# Nanobody design against an XRE-family HTH domain

The target is the DNA-binding transcriptional regulator, XRE-family HTH domain, from Alphaproteobacteria.

Target sequence: MPRQKTVPKDIIRERRTKLHIRACEGELFLPDAVKEMRNAIAMTQVDFAYHFGLTRKQVIELENGRANPTLETLVKVCRPFGFKVGFVFPGKPPGW

Starting nanobody, numbered sequentially along the chain: EVQLVESGGGVVQPGGSLRLSCAASGFTSSVLGMYWYRQAAGIERELIASINSAGRTKYVDSVKGRFTISRDNSENTMYLQMNSLRAEDTGLYYCAKLVLIVDYDKFSLDLKTYWGQGTLVTVSS

The predicted pose of the binder on its target:
């Protein structure tokens, strides 16, 4: 049965705050984003796969940048977080 | 408010069947998983069945082939069909839901498990 990792409360709070800030700033990029999201809810790859309707292989490949996911797969991962898939500029100067 | 209420427990003879229900209300966030646990006297709660958001189920070996977890998306209700009941199935049965709570106005993200109060199943001759 799926289980969550034990993570100190201060660490998990920092992970969640960082994730939120990066999402707001348009800096939550694949492939690193998936591992960040999983760590923010303290799940193993096996547990994350189960709860998000993926295989463990899919989660591994998403996290290491070897996936070619469908849009449906990306939506499955981001919707529980309230995130959407979109486009951002990767380094636009402030005030431009 | 979030509430889970179990029902359907009772007294049944060995070999009999029961159907447990778990009605949920007040959930506005994503439900990642739903579970049935049981607790016999003097023992820690045991996870016995789960169903994920995609409808994929898992069971512990002791209930495989006898118990079936299901859900009704239109009524926000989860079920546990228990067949071929045995004396060792006696215990308090709890439903639980794993929910990812997101509040953008408060910039908060929380993973929380909600529990029902339990429904008693007694298997005796």

All structures and changes in binding described here are computational predictions, not experimental observations.

## CDR2 and CDR3

Q: Step 1 makes the binder replacements S50N and N52D in CDR2, with F107T in CDR3. How does the design fare?

A: It is far inferior by the score to the parent sequence, meaning the best design so far. Binder S50 and N52 originally hydrogen-bond to and pack against target Y50, while F107 rests on target H20. The variant cannot be placed reliably on the target, so disruption of these contacts is only a plausible cause.

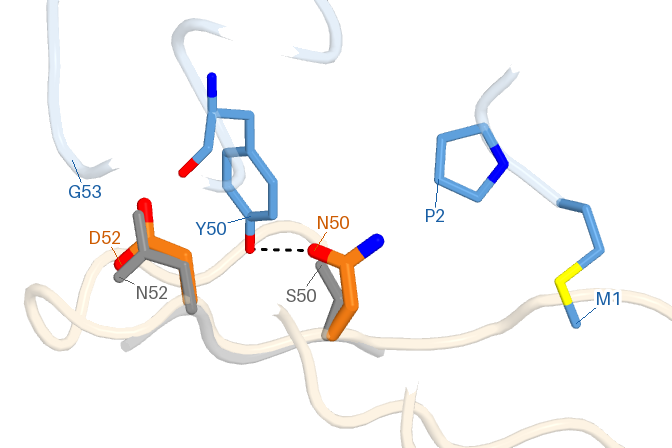
N52D and S50N near target Y50 and G53, with old side chains in gray, new ones in orange and target residues in blue. Throughout, dashed lines are the polar contacts of just the one model drawn; some don't hold up in repeat predictions, and the text doesn't count them.

Q: Step 2 tries S108N alone, in CDR3. What happens?

A: Predicted affinity is about unchanged, and the parent sequence stays. The serine has no lasting target contact, and the asparagine only grazes target H20.

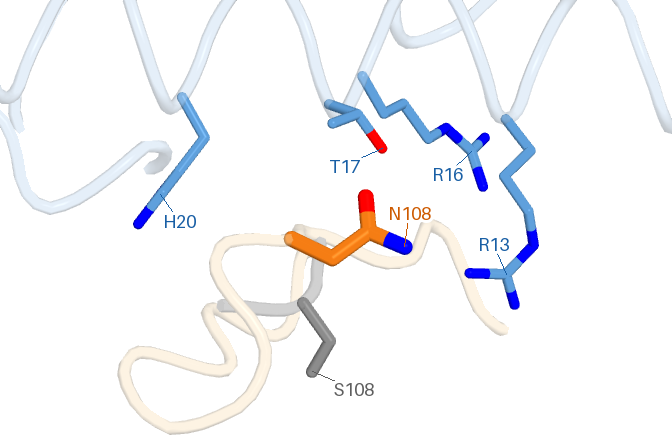
S108N with target R13, R16, T17 and H20.

Q: What follows in step 3 from K58W in CDR2, with D110Y and L111W in CDR3?

A: These replacements are expected to reduce affinity and are dropped. In the parent sequence, K58 lies against target Y50, D110 forms a salt bridge with target R16, and L111 touches target Q4 and I41. Tyrosine cannot supply that negative charge, and the tryptophans may be too bulky, but there is no dependable model of the complex to check.

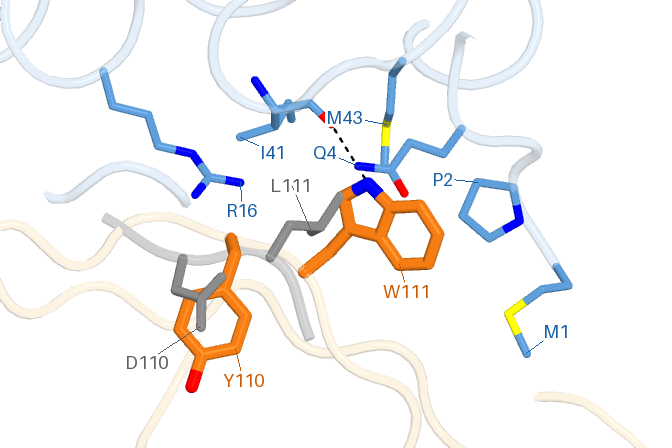
L111W and D110Y near target Q4, R16, I41 and M43.

Q: Step 4 combines R56T in CDR2 with L109Y and K112R in CDR3. What is the effect?

A: The combination is expected to enhance affinity and becomes the parent sequence. Binder L109 touches only target R16 and F81. Tyrosine keeps both, extends to target L19, H20 and F83, hydrogen-bonds to H20, and bonds through its backbone to R16. A large ring with a polar tip seems well suited to this partly nonpolar, partly polar patch.

Nearby, binder Y104 stops packing on target G82 and settles against H20. Binder T56 retains a backbone hydrogen bond to target Y50 and adds packing there, while position 112 makes no stable contact before or after. Y109 changes the most, but this step cannot separate the contributions.

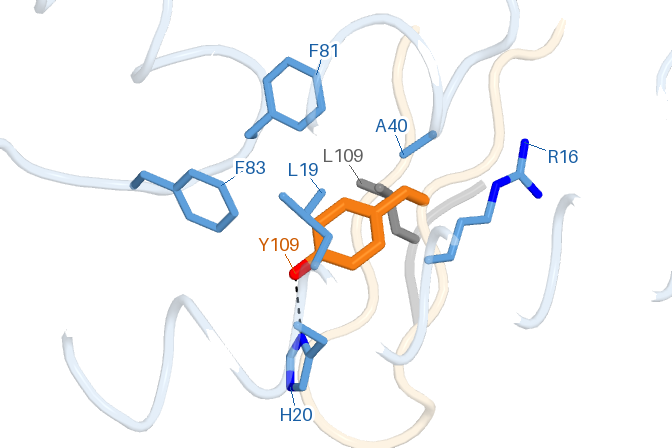
L109Y among target R16, L19, H20, F81 and F83.

Q: How does step 5 turn out, with K58R in CDR2 and F107L and Y109T in CDR3?

A: A large reduction in affinity is expected, so the parent sequence stands. Of the tyrosine's packing partners, the small T109 keeps only target F81, and the hydrogen bond to target H20 disappears. Binder L107 still meets target H20 but not T17, while R58 lies against target Y50 as the lysine does. Thinner CDR3 packing is the likely cause.

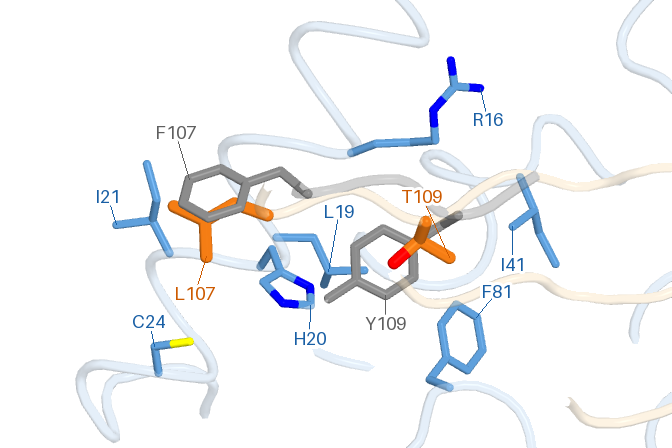
Y109T and F107L near target R16, L19, H20 and F81.

Q: Step 6 stays within CDR3: Y104V, F107Y, Y109F and D110N. What results?

A: The variant is inferior by the score and is set aside. F109 preserves most of the ring's packing but, lacking the hydroxyl, makes no hydrogen bond to target H20. V104 scarcely reaches that histidine, Y107 loses target T17, and neutral N110 gives up the salt bridge to target R16. Any of these losses could contribute.

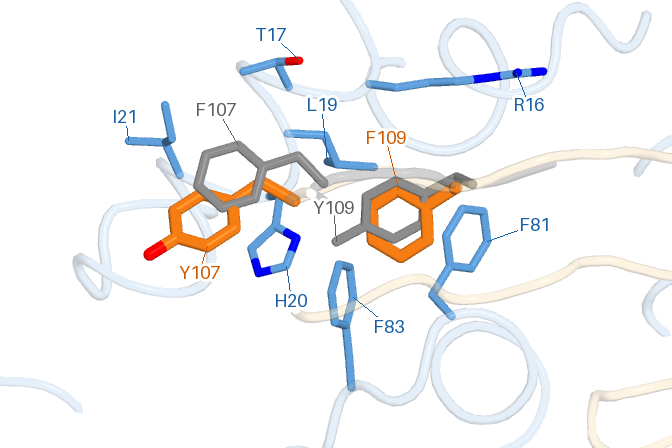
Y109F and F107Y near target T17, L19, H20, F81 and F83.

## CDR1 alongside the other loops

Q: Step 7 brings S30T and Y35R in CDR1, S50N in CDR2 and T113P in CDR3. How do they compare with the parent sequence?

A: They are expected to reduce affinity greatly and are discarded. Beforehand, S30 touches target P80, Y35 and T113 touch target M1, and Y35 and S50 hydrogen-bond to target H51 and Y50 respectively. No trustworthy arrangement emerges for the variant. Step 1 also contains S50N and ends similarly, which casts suspicion on that replacement without isolating it.

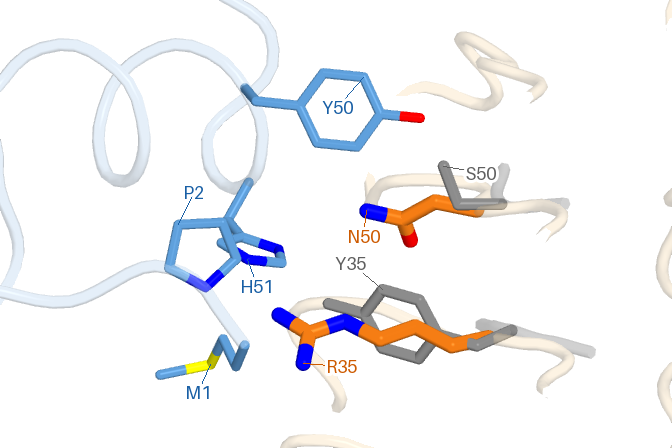
Y35R and S50N with target M1, P2, Y50 and H51.

Q: What does step 8 yield, with S30V in CDR1, S53A in CDR2, and F107R and Y109R in CDR3?

A: By the score it is far inferior, and nothing is kept. V30 still touches target P80, and A53 loses only faint contacts. R109 hydrogen-bonds to target R16, H20 and F81 but stops packing against R16, L19 and H20, while R107 loses target T17. Polar bonds may be a poor substitute for aromatic packing here, and extra positive charge near target R16 could also be unfavorable.

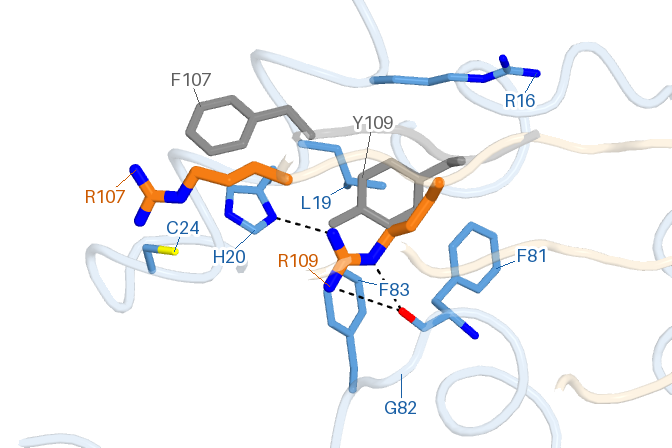
Y109R and F107R near target R16, H20, F81 and F83.

Q: Step 9 joins M34E in CDR1 to Y109T and D110E in CDR3. What is predicted?

A: Affinity is expected to fall, leaving the parent sequence in place. Position 34 has no regular target partner in either form. T109 keeps the hydrogen bonds to target R16 and H20 but loses packing with L19, H20 and F83. E110 has the same charge as aspartate yet forms no salt bridge to target R16.

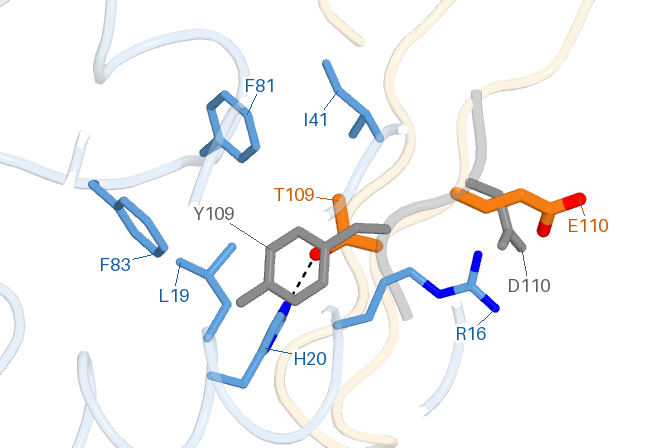
Y109T and D110E near target R16, L19, H20 and F83.

Q: Step 10 tries Y35S in CDR1, I51L and K58S in CDR2, and D110N in CDR3. How does it rank?

A: It is inferior by the score and goes no further. The short S35 loses target M1 and H51, S58 loses target Y50, and L51 lacks the isoleucine's backbone hydrogen bond to that tyrosine. N110 trades the salt bridge with target R16 for a hydrogen bond. New contacts from binder S53 and A54 to target H51 and G53 apparently do not compensate.

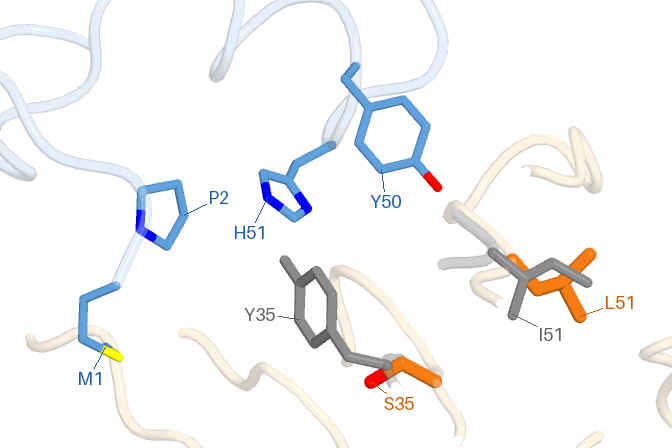
Y35S and I51L with target M1, P2, Y50 and H51.

Q: What comes of M34Q in CDR1, with K106R and Y109T in CDR3, in step 11?

A: The set is expected to reduce affinity and is not adopted. Positions 34 and 106 have no persistent target contact before or after. T109 retains the hydrogen bonds but packs only against target F81, and binder Y104 lets go of target H20, which again suggests a cost to uncovering this patch.

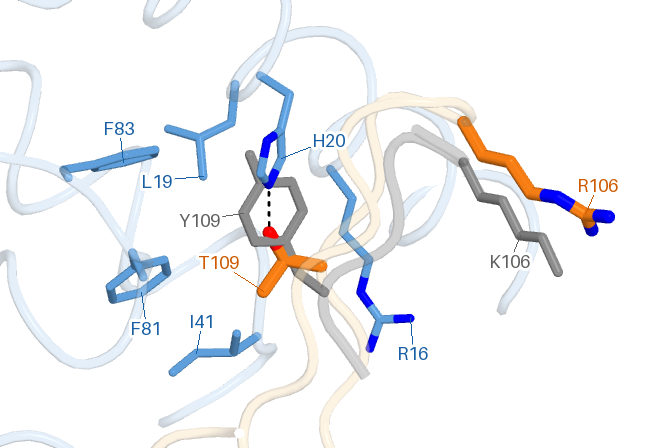
Y109T and K106R, shown with target R16, H20, F81 and F83.

## The target helix bearing R16 and H20

Q: Step 12 applies S108N, in CDR3, to the current parent sequence. What happens?

A: The result is superior by the score and becomes the parent sequence. Where serine has no stable partner, N108 hydrogen-bonds to target R16, although binder D110 loses its salt bridge to that arginine. The same replacement is neutral in step 2, so the changes from step 4 may position the loop to let the amide reach target R16.

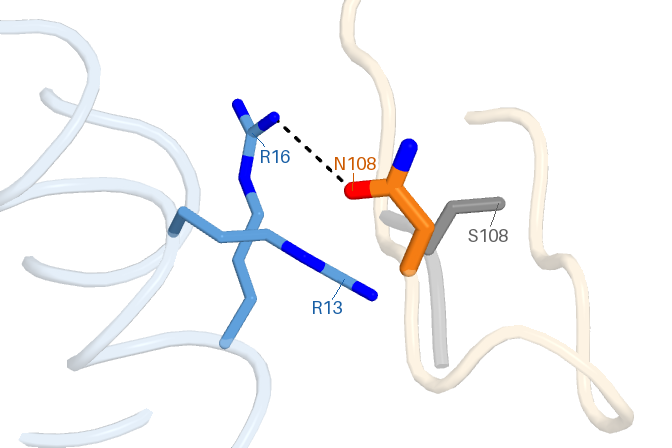
S108N with target R13 and R16.

Q: Step 13 makes the single CDR3 replacement Y109T. What is its effect?

A: It is expected to reduce affinity sharply, so tyrosine stays. Threonine maintains the hydrogen bonds to target R16 and H20, and binder D110 regains its salt bridge, but packing with target R16, L19, H20 and F83 vanishes. This isolated change suggests that the ring's broad contact matters more than those bonds can make up for.

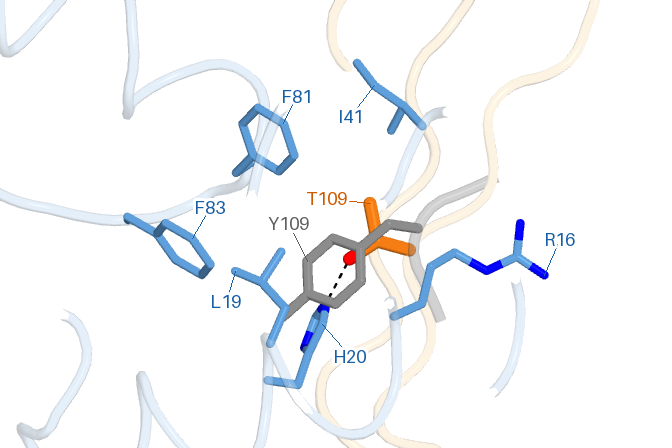
Y109T among target R16, L19, H20, F81 and F83.

## Around target Y50 and F81

Q: Step 14 combines S29G and V31T in CDR1, K58R in CDR2 and K106R in CDR3. How does it fare?

A: Enhanced affinity is expected, and all four replacements enter the parent sequence. Positions 29 and 31 remain without a steady partner, R58 packs against target Y50 like the lysine, and R106 loses a backbone hydrogen bond that K106 makes to target R13 in this background. Binder S53 gains a hydrogen bond to the backbone of target H51. These contacts do not clearly explain the gain.

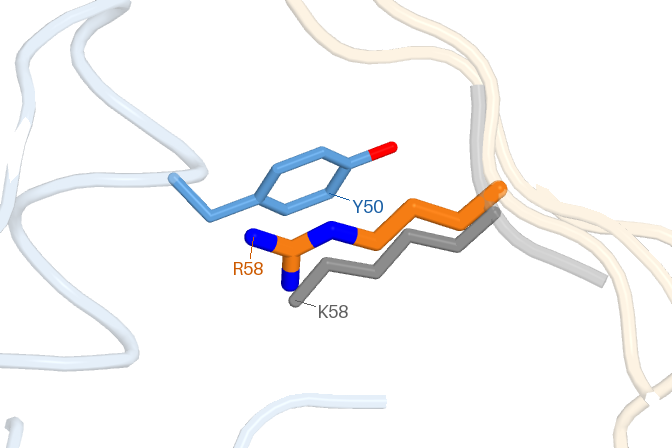
K58R beside target Y50.

Q: What does Y109Q, alone in CDR3, do in step 15?

A: The design is far inferior by the score and is dropped. Glutamine hydrogen-bonds to target R16 and F81, but packs only against F81 and loses the bond to H20. Binder Y104 and F107 also shed packing, so the tyrosine may help seat its neighbors.

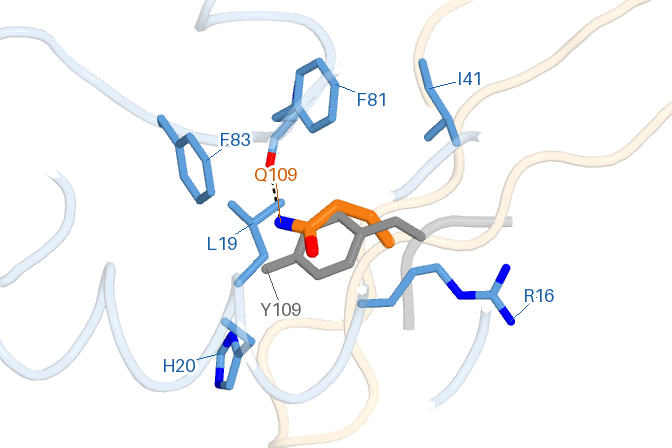
Y109Q among target R16, L19, H20, F81 and F83.

Q: Step 16 tries T56I in CDR2 with R106K, F107E and Y109L in CDR3. What is the outcome?

A: Predicted affinity is much reduced, and the parent sequence is retained. I56 keeps the same contacts with target Y50, and position 106 stays unengaged. Charged E107 holds target H20 but loses T17 and I21, while L109 only packs against target R16 and F81. Removing both aromatic rings probably leaves too little of the helix covered.

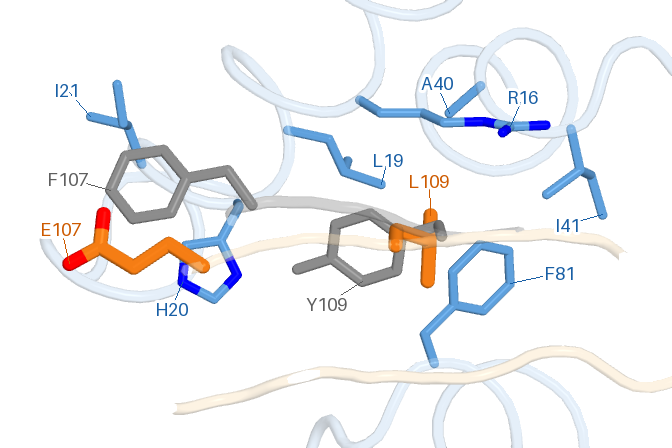
Y109L and F107E near target R16, H20, I21 and F81.

Q: Step 17 tests Y109V by itself, in CDR3. How does it compare?

A: Valine is expected to reduce affinity by a wide margin and is not kept. It touches target R16, H20 and F81 but misses L19 and F83 and forms no hydrogen bonds. Binder Y104 also loses target H20 and C24. Nonpolar character alone appears insufficient without the tyrosine's reach.

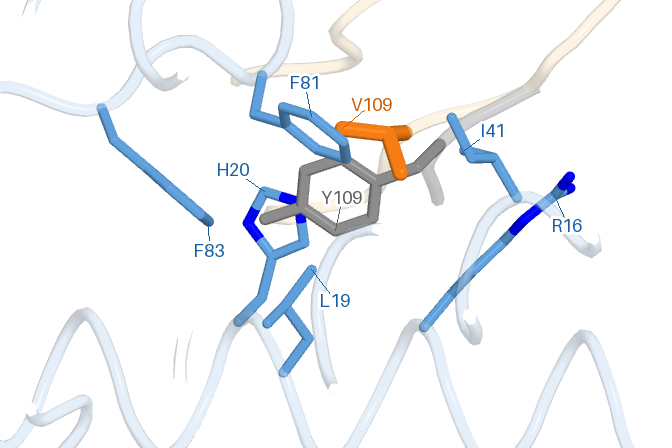
Y109V among target R16, L19, H20, F81 and F83.

## The whole interface

The best design comes from step 14 and is far superior to the start by the score. It carries S29G, V31T, R56T, K58R, K106R, S108N, L109Y and K112R, and its interface is modelled with confidence.

Final sequence: EVQLVESGGGVVQPGGSLRLSCAASGFTGSTLGMYWYRQAAGIERELIASINSAGTTRYVDSVKGRFTISRDNSENTMYLQMNSLRAEDTGLYYCAKLVLIVDYDRFNYDLRTYWGQGTLVTVSS

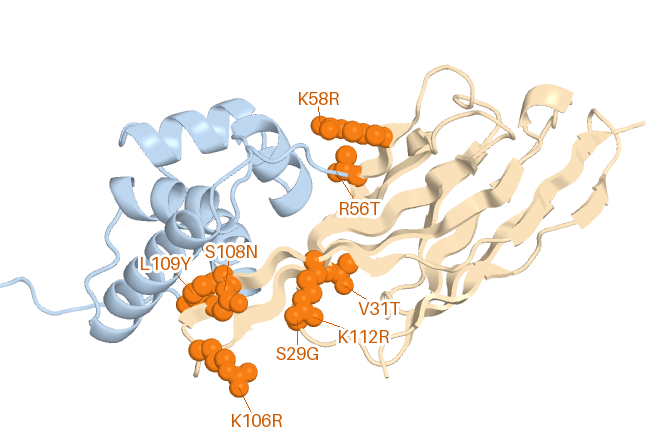
The final complex, with the target in pale blue, the binder in pale orange and side chains that differ from the start as orange spheres.

Above all, the predictions favor tyrosine at binder position 109, spanning target R16, L19, H20, F81 and F83 and hydrogen-bonding to H20. With that tyrosine present, they also favor asparagine at 108 as a partner for target R16. Aromatic binder residues Y104 and F107 cover more of the same helix, while nonpolar L32, L100 and V102 cover target P80 and F81, though none is tested individually.

Around target Y50 and H51, the favored design keeps binder Y35, small polar side chains at 50, 52, 53 and 56, and a long side chain at 58. Support for these choices comes only from contacts and grouped replacements.

The predictions argue most directly against threonine, glutamine or valine at 109. More tentatively, they disfavor removing the ring at 35 or 107, making S50N, or loading 58, 110 and 111 with bulky aromatics. The salt bridge from binder D110 appears dispensable when N108 engages target R16, whereas aromatic packing between target H20 and F81 is the feature to preserve.